# Fitting a nanobody to an archaeal GIY-YIG domain

A protein surface made largely of strands and loops poses a mixed chemical problem. Exposed backbone groups need hydrogen-bond partners, while neighbouring aromatic, aliphatic and charged side chains each prefer different company. Here that surface belongs to a GIY-YIG domain-containing protein from unclassified Candidatus Bathyarchaeota, and the binder is a nanobody. All structures and binding outcomes below are computer predictions, not measurements.

Target sequence: MSQPQLRMRQTIGGYTFEGPYMTPDLVPQSPAVYAIVCSDQRNYYLLDVGYSADARRAVKRSPRRRCWEANTRGALMYSFLVDGQLDEAGYRALEKEIRGKYPQVPCGQR

Starting nanobody: QVQLVESGGGSVQAGGSLRLSCAASGYTSRILSMAWFRQAPGKGDERVAVILTSSGITNYADSVKGRFTISQDNAKNTVYLQMNSLKPEDTALYYCASETRLGPNKLTNNWGQGTQVTVSS

Predicted starting complex, target first:
């Protein structure tokens, strides 16, 4: 019997994200912190961390996609973190905390 | 690469305690965080606790606050989960994960295979 693979989960900045997925269609149409990543087969590179009240729309329509494409080392991938107990201020604080753990994220300067 | 091995799982009655260990080996010097997750039958994963290894800052899921404590022994590259006042709802496969920061925007994630915890009423 083969064991199932680990779920699509990724720890970034000490927080658990769902993903990474190669399609933005799995990003929720709800408030979420999102992370844009790419991979070189062994490692992930964090390209952007953001927040939106509609995370799917944000990642699909982001003007920052040009930055993501300019800095990627492979296919763009999408990870997201939903916490139904957070309000907007809580999500924005979370976004800032996660981004602060990685000093040279190339996109989405705040 | 980092490899993670959990131990310490078992069966215990409600109200009891268990201590889980997660030993890290391989390239451990740049681990940014270690976390415990659990998966109960028919449910999704839940992050239970996390520790930032250099600062010692911790965070817990609301469901375990006050009952579980994550700690580390840097000399052994090991993190622990002390689980007190266990409830049947804590029954799950417990596994650990590491986040290694390899550069200013570069990371890798590693997962252990898990250790079963069963809490009977």

Numbering runs sequentially along each chain, without an antibody scheme. Every replacement is in the binder, and each mutant is compared with the parent sequence, the best design up to that point.

## L52K, L102K and L107A

What do two lysines and an alanine do in place of three leucines? Predicted affinity falls sharply, and the complex cannot be modelled reliably. In the parent sequence, L52 in CDR2 and L102 in CDR3 only graze the target. L107, also in CDR3, lies against target Y44 and Y102 and shares a backbone hydrogen bond with Y44. Alanine would cover less of those rings, though the new charges could also be responsible.

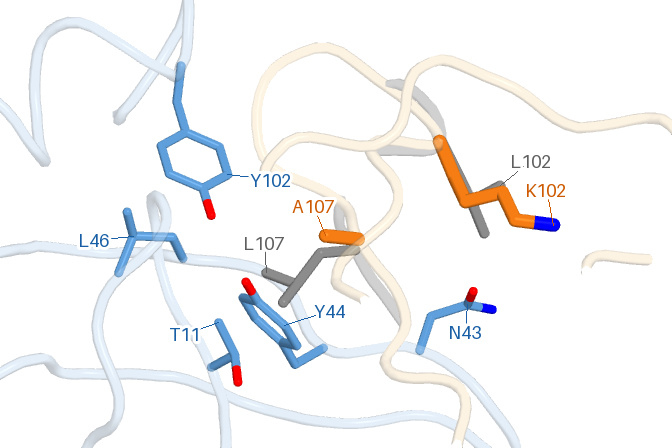
L107A and L102K near target N43, Y44 and Y102, with old side chains in gray, new ones in orange and target residues in blue. The close-ups each come from a single predicted structure, whose polar contacts are dashed; some don't hold up in repeat predictions, and the text doesn't count them.

## P104D and N105A

How does CDR3 respond to aspartate and alanine at adjacent positions? The predicted effect is strongly negative, with no dependable binding geometry. Binder P104 and N105 originally pair their backbones with target Q104 and L46, respectively, and N105 makes a further hydrogen bond to the L46 backbone. Losing proline's rigidity or asparagine's amide may unsettle this stretch.

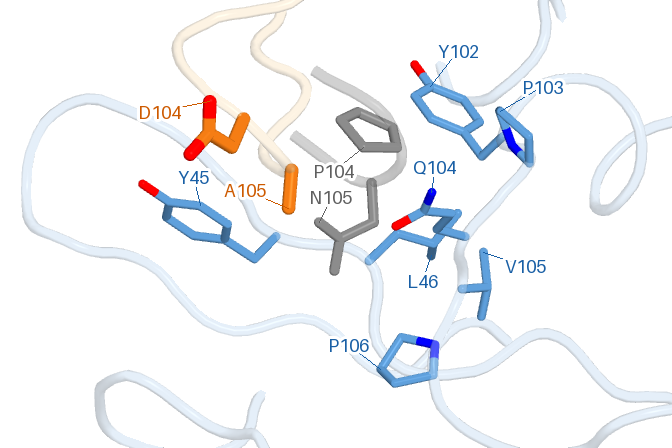
N105A and P104D, laid onto the earlier pose, near target L46, Q104 and P106.

## E99A, P104A and L107G

What follows from trimming three CDR3 side chains? This is expected to reduce affinity greatly, and the binder's placement becomes uncertain. Binder E99 rests along target T11, I12 and G13 and hydrogen-bonds to target Y102 and the backbone of G13 and G14. Alanine cannot stand in for its carboxylate, but the proline ring and leucine side chain disappear too, so the causes are inseparable.

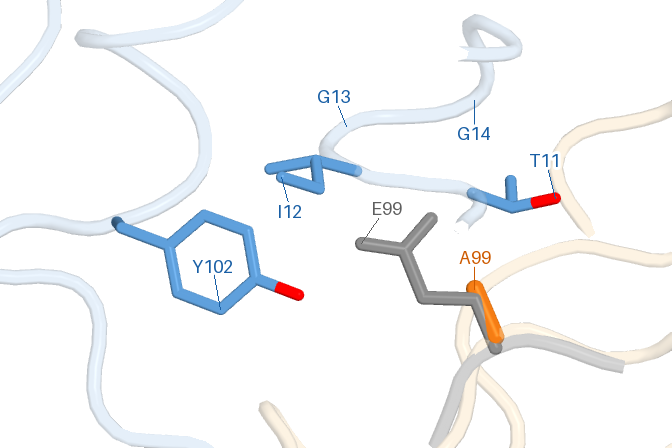
E99A, laid onto the earlier pose, beside target T11 to G14 and Y102.

## V50M and L52Y

How do larger residues fare in CDR2? The pair is predicted to be highly damaging and yields no trustworthy complex. Binder V50 sits against target G14, while L52 brushes target G14 and K101. Glycine lets a partner approach the backbone closely, which may leave little room for extra bulk.

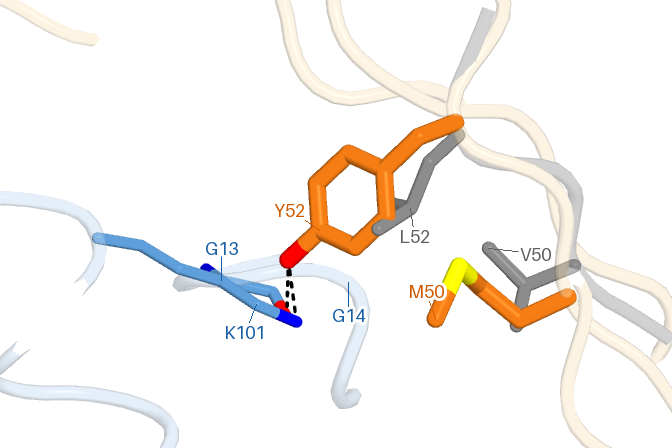
L52Y and V50M near target G13, G14 and K101.

## S33N and L102A

What about asparagine in CDR1 with alanine in CDR3? Predicted affinity drops steeply, leaving the binding mode unresolved. Binder S33 only skims target T11 and G14, as binder L102 does target N43. Such light contacts do not explain so large a loss.

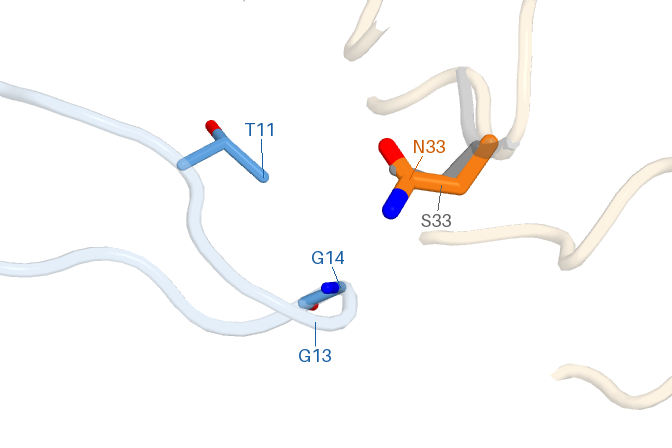
S33N, laid onto the earlier pose, near target T11, G13 and G14.

## S33M and V50T

What happens with methionine in CDR1 and threonine in CDR2? The predicted effect is severely negative, and no reliable arrangement emerges. Both binder positions face target G14. Methionine is much longer than serine, and threonine puts a hydroxyl where valine has a methyl, so crowding and misplaced polarity are both possible.

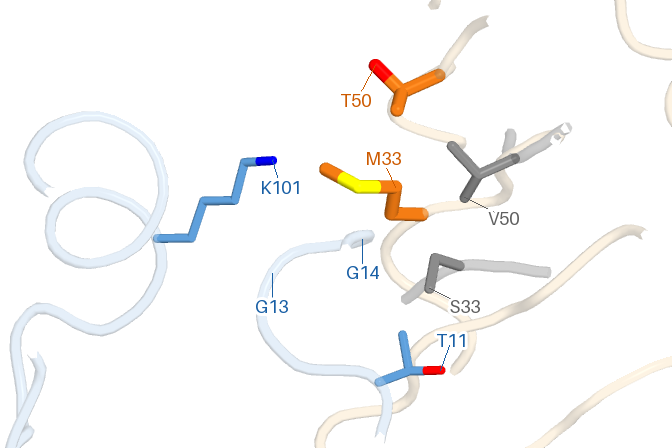
S33M and V50T near target T11, G13 and G14.

## T53I and K106E

How does a CDR2 isoleucine combine with a charge reversal in CDR3? Predicted affinity rises. Binder K106 simply leans on target N43 and Y45, whereas E106 keeps those contacts and hydrogen-bonds to both. A carboxylate is a good acceptor for amide and phenol donors. Position 53 has no persistent target contact before or after, so E106 is the likelier contributor, though it is not tested alone. Both replacements enter the parent sequence.

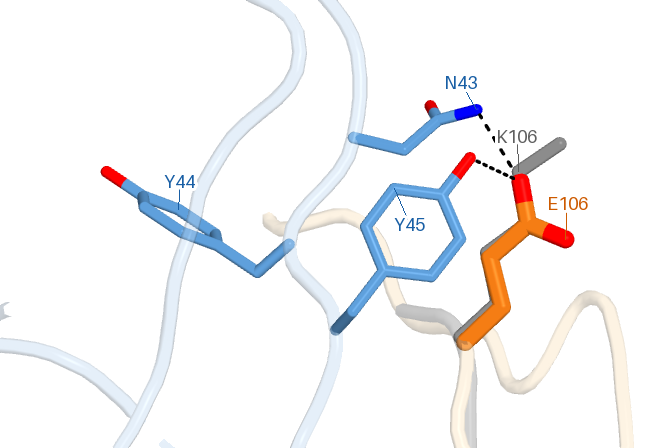
K106E beside target N43, Y44 and Y45.

## S33N and N105S

What comes of exchanging serine and asparagine between CDR1 and CDR3? This is expected to reduce affinity markedly, with no credible model of the complex. Binder N105 hydrogen-bonds to the target L46 backbone and touches L46 and P106, and serine may be too short to do the same. However, S33N, near target T11 and G14, also appears in an earlier mutant with a large predicted loss.

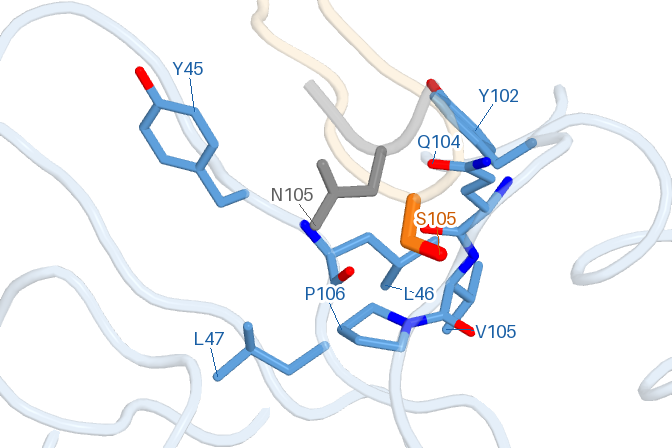
N105S, laid onto the earlier pose, near target L46, V105 and P106.

## M34I, I57V and R101I

What does a branched hydrophobic replacement in each CDR do? The combination is predicted to be advantageous. Binder R101 touches target Y102 and hydrogen-bonds to the backbone of target K101. I101 gives up the bond but keeps the tyrosine contact, and may benefit from removing a positive charge near that lysine. Positions 34 and 57 make no lasting target contact in either form but could affect loop shape. All three carry forward, with the credit undivided.

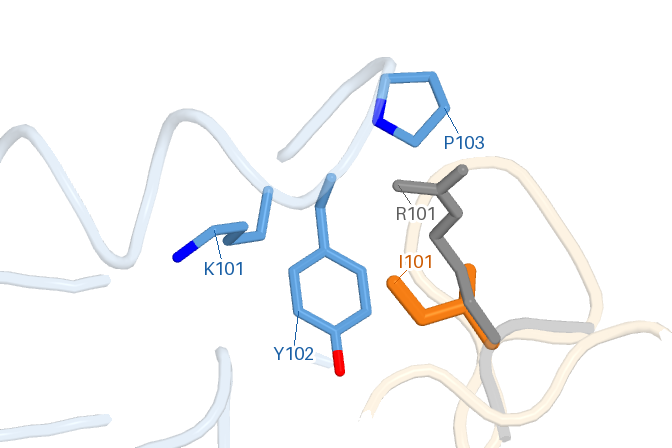
R101I beside target K101, Y102 and P103.

## T108S

What does removing one methyl group from CDR3 do? It is expected to enhance affinity. Binder T108 grazes target R42 and N43, and S108 grazes only N43. Elsewhere, binder framework residue D45 gains contact with target R9, and binder L102 settles against target N43. The smaller residue may let the binder seat itself more closely. S108 joins the parent sequence.

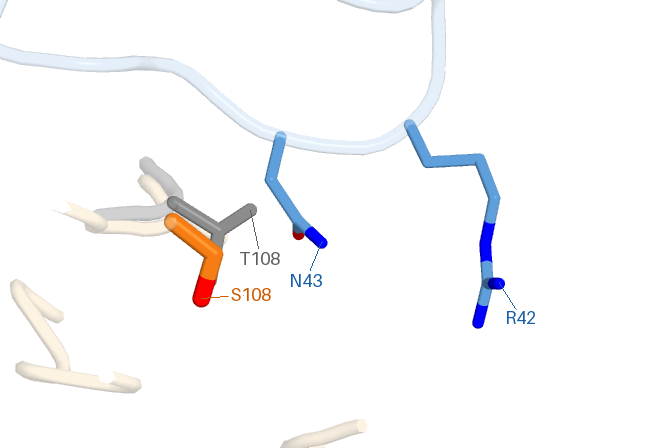
T108S near target R42 and N43.

## L32S

How does serine compare with leucine in CDR1? Predicted affinity falls a long way. Binder L32 lies against target G13 and K101, while S32 holds no consistent contact. Leucine probably supplies nonpolar surface that serine cannot. The binder gains a salt bridge from D45 and a hydrogen bond from Y95, both to target R7, but these do not make up the loss.

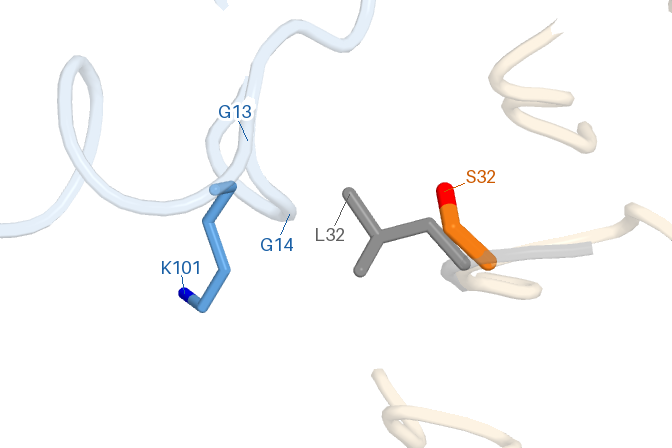
L32S near target G13, G14 and K101.

## L102F and S108F

What is the effect of two phenylalanines in CDR3? They are predicted to be very damaging, and the binder finds no well-defined position. Binder L102 and S108 both adjoin target N43, the serine only lightly. Two rings may crowd this polar loop, consistent with the predicted preference for serine over threonine at 108.

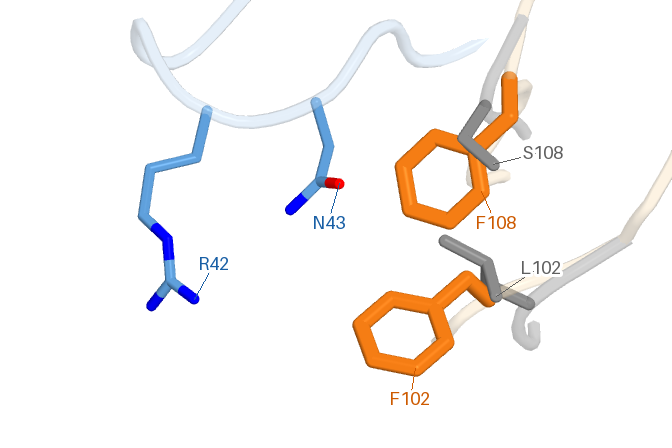
S108F and L102F near target R42 and N43.

## G103S, E106L and L107T

How does CDR3 take serine, leucine and threonine together? Predicted affinity plunges, and the modelled interface becomes unreliable. Leucine cannot make binder E106's hydrogen bonds to target N43 and Y45, and threonine offers less nonpolar surface than L107 to target Y44 and Y102. Binder G103, which just brushes target Y102 and P103, might also need glycine's flexibility.

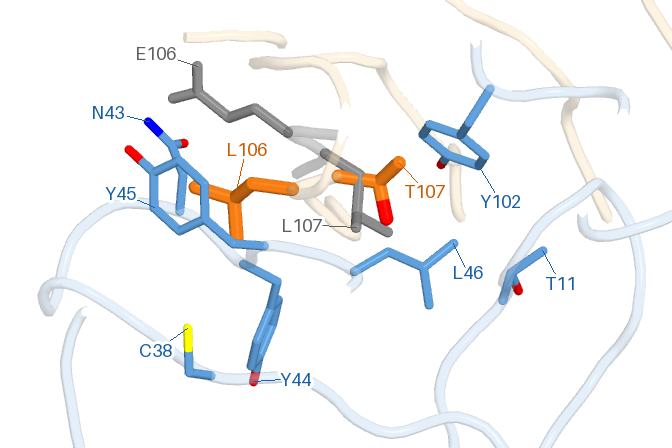
E106L and L107T, laid onto the earlier pose, near target N43, Y44, Y45 and Y102.

## I101F

What does an aromatic ring do at CDR3 position 101? The predicted effect is strongly negative, with no convincing docked structure. Binder I101 rests on target Y102. Phenylalanine might in principle stack with tyrosine, but its broad, rigid ring perhaps cannot fit where isoleucine or a flexible arginine can.

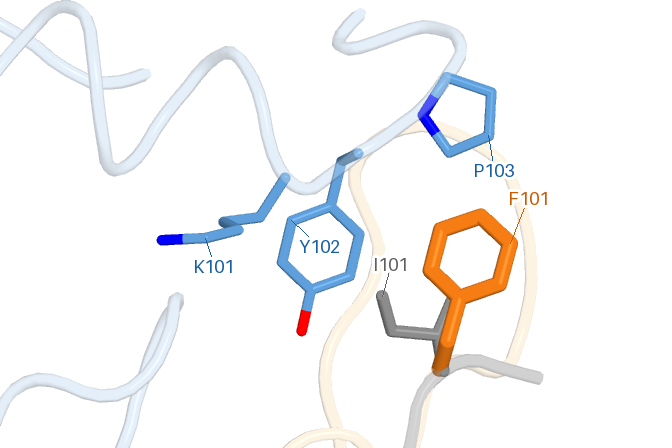
I101F, laid onto the earlier pose, beside target K101, Y102 and P103.

## E106Q and L107I

What about two conservative CDR3 replacements? They are expected to reduce affinity substantially and leave the complex poorly defined. Glutamine removes binder E106's negative charge near target D40, but may accept hydrogen bonds from target N43 and Y45 less well. Isoleucine branches nearer the backbone than leucine, possibly disturbing the fit against target Y44 and Y102. Either could matter.

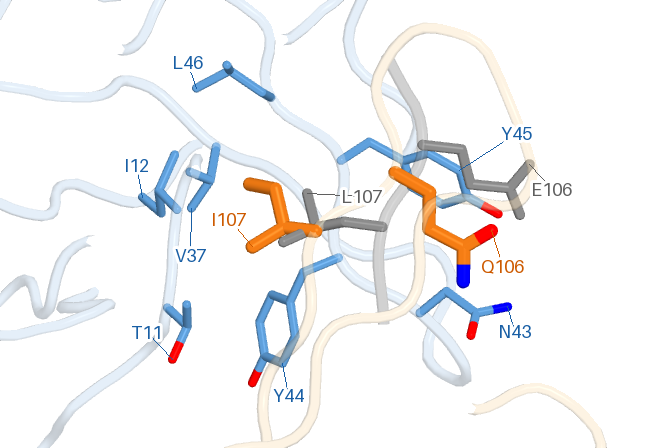
L107I and E106Q near target N43, Y44, Y45 and L46.

## I101P

How does proline fare at CDR3 position 101? Predicted affinity falls, though less than with phenylalanine. P101 still touches target Y102, as isoleucine does. Binder N105 gains contact with target V105, while binder framework residue W111 loses target R9. Proline's constrained backbone may shift the loop slightly.

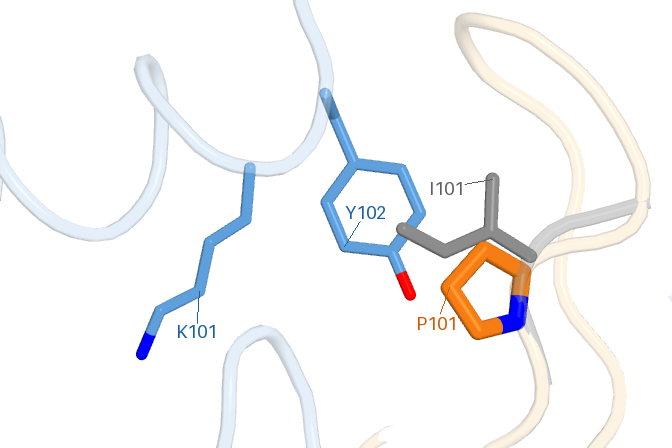
I101P beside target K101 and Y102.

## E99Q, P104Y and N105I

What do glutamine, tyrosine and isoleucine bring to CDR3? Together they are predicted to be severely damaging, with no binding mode that can be trusted. Glutamine changes an acceptor into a donor where binder E99 meets target G13, G14 and Y102. The other two replacements add bulk where the binder's backbone pairs with target Q104 and L46, and remove N105's amide. Their separate effects are unknown.

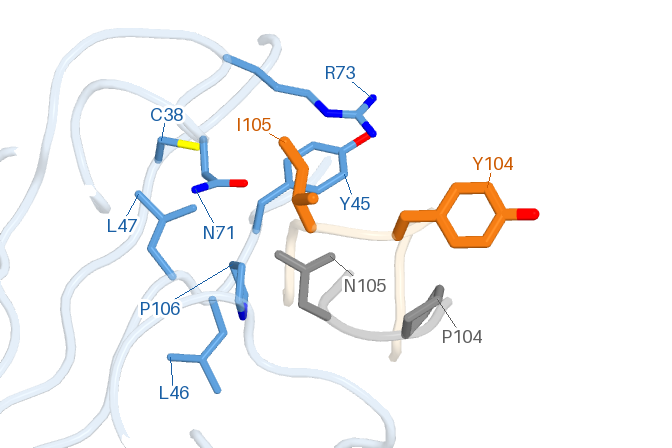
N105I and P104Y, laid onto the earlier pose, near target Y45, L46, L47 and P106.

## S33A, V50L and E106M

What results from a nonpolar replacement in each CDR? Predicted affinity drops heavily, and the binder's orientation is left in doubt. Binder S33 and V50 now have only glancing contacts around target G14. The clearest chemical loss is binder E106's hydrogen bonding to target N43 and Y45, although the other replacements may contribute.

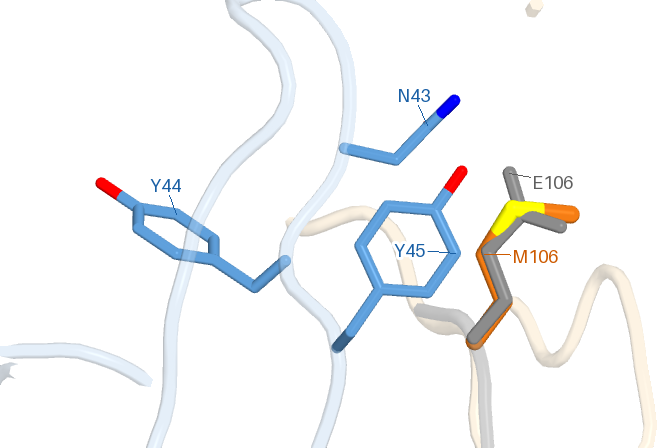
E106M beside target N43, Y44 and Y45.

## L102P and E106G

How do proline and glycine affect CDR3? The predicted effect is large and negative, without a dependable complex. Binder L102 and E106 both contact target N43, and E106 also engages target Y45. Glycine removes the carboxylate, and both replacements alter backbone freedom, which could reshape the loop.

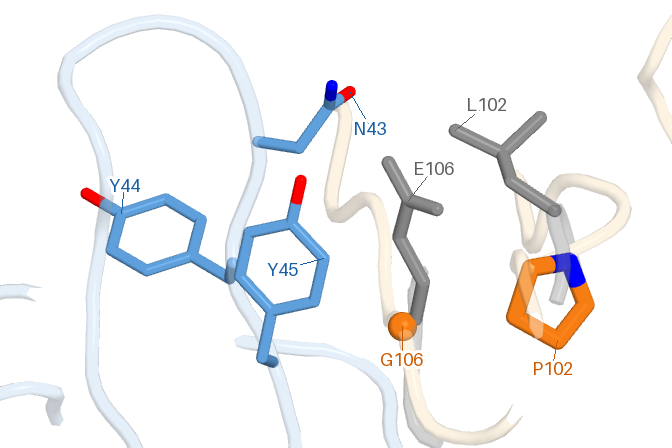
E106G and L102P near target N43, Y44 and Y45.

## The resulting nanobody

The best design is the parent sequence established by T108S. It carries M34I, T53I, I57V, R101I, K106E and T108S. Its predicted affinity is far above that of the starting nanobody, and its interface is modelled with confidence.

Final sequence: QVQLVESGGGSVQAGGSLRLSCAASGYTSRILSIAWFRQAPGKGDERVAVILISSGVTNYADSVKGRFTISQDNAKNTVYLQMNSLKPEDTALYYCASETILGPNELSNNWGQGTQVTVSS

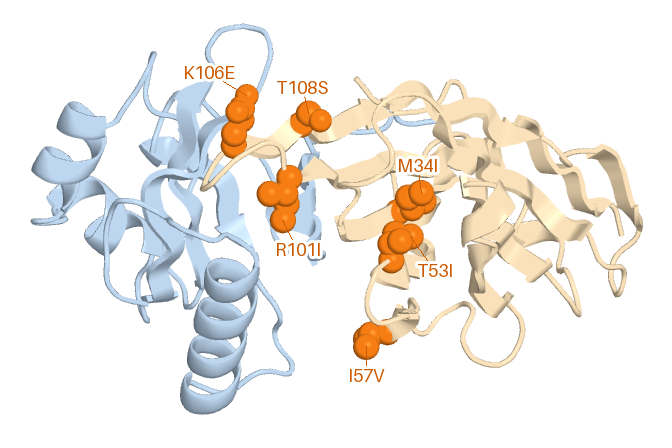
The final complex, with the target in pale blue, the binder in pale orange and side chains that differ from the start as orange spheres.

## What this target wants from a binder

The predictions favor a CDR3 that pairs its backbone with the target, through binder P104, N105 and L107 to target Q104, L46 and Y44, respectively. They also favor well-placed carboxylates: binder E99 for target G13, G14 and Y102, and binder E106 for target N43 and Y45. Support for these positions comes from modelled contacts and combined replacements, so their individual weight is uncertain.

Aliphatic side chains suit the nonpolar contacts, with binder L32 against target G13 and K101, I101 against target Y102, and L107 against target Y44 and Y102. Around target N43, the best design uses leucine at binder 102 and a small serine at 108. The framework contributes too: binder F37, D45 and W111 meet target R9, with D45 forming a salt bridge, and binder F37 and R47 touch target T16.

Single replacements argue against serine at binder 32, phenylalanine or proline at 101, and threonine at 108. Less directly, the predictions disfavor added bulk facing target G14 or N43, removal of either CDR3 carboxylate, and changes to binder P104, N105 or L107, even when the new side chain looks similar.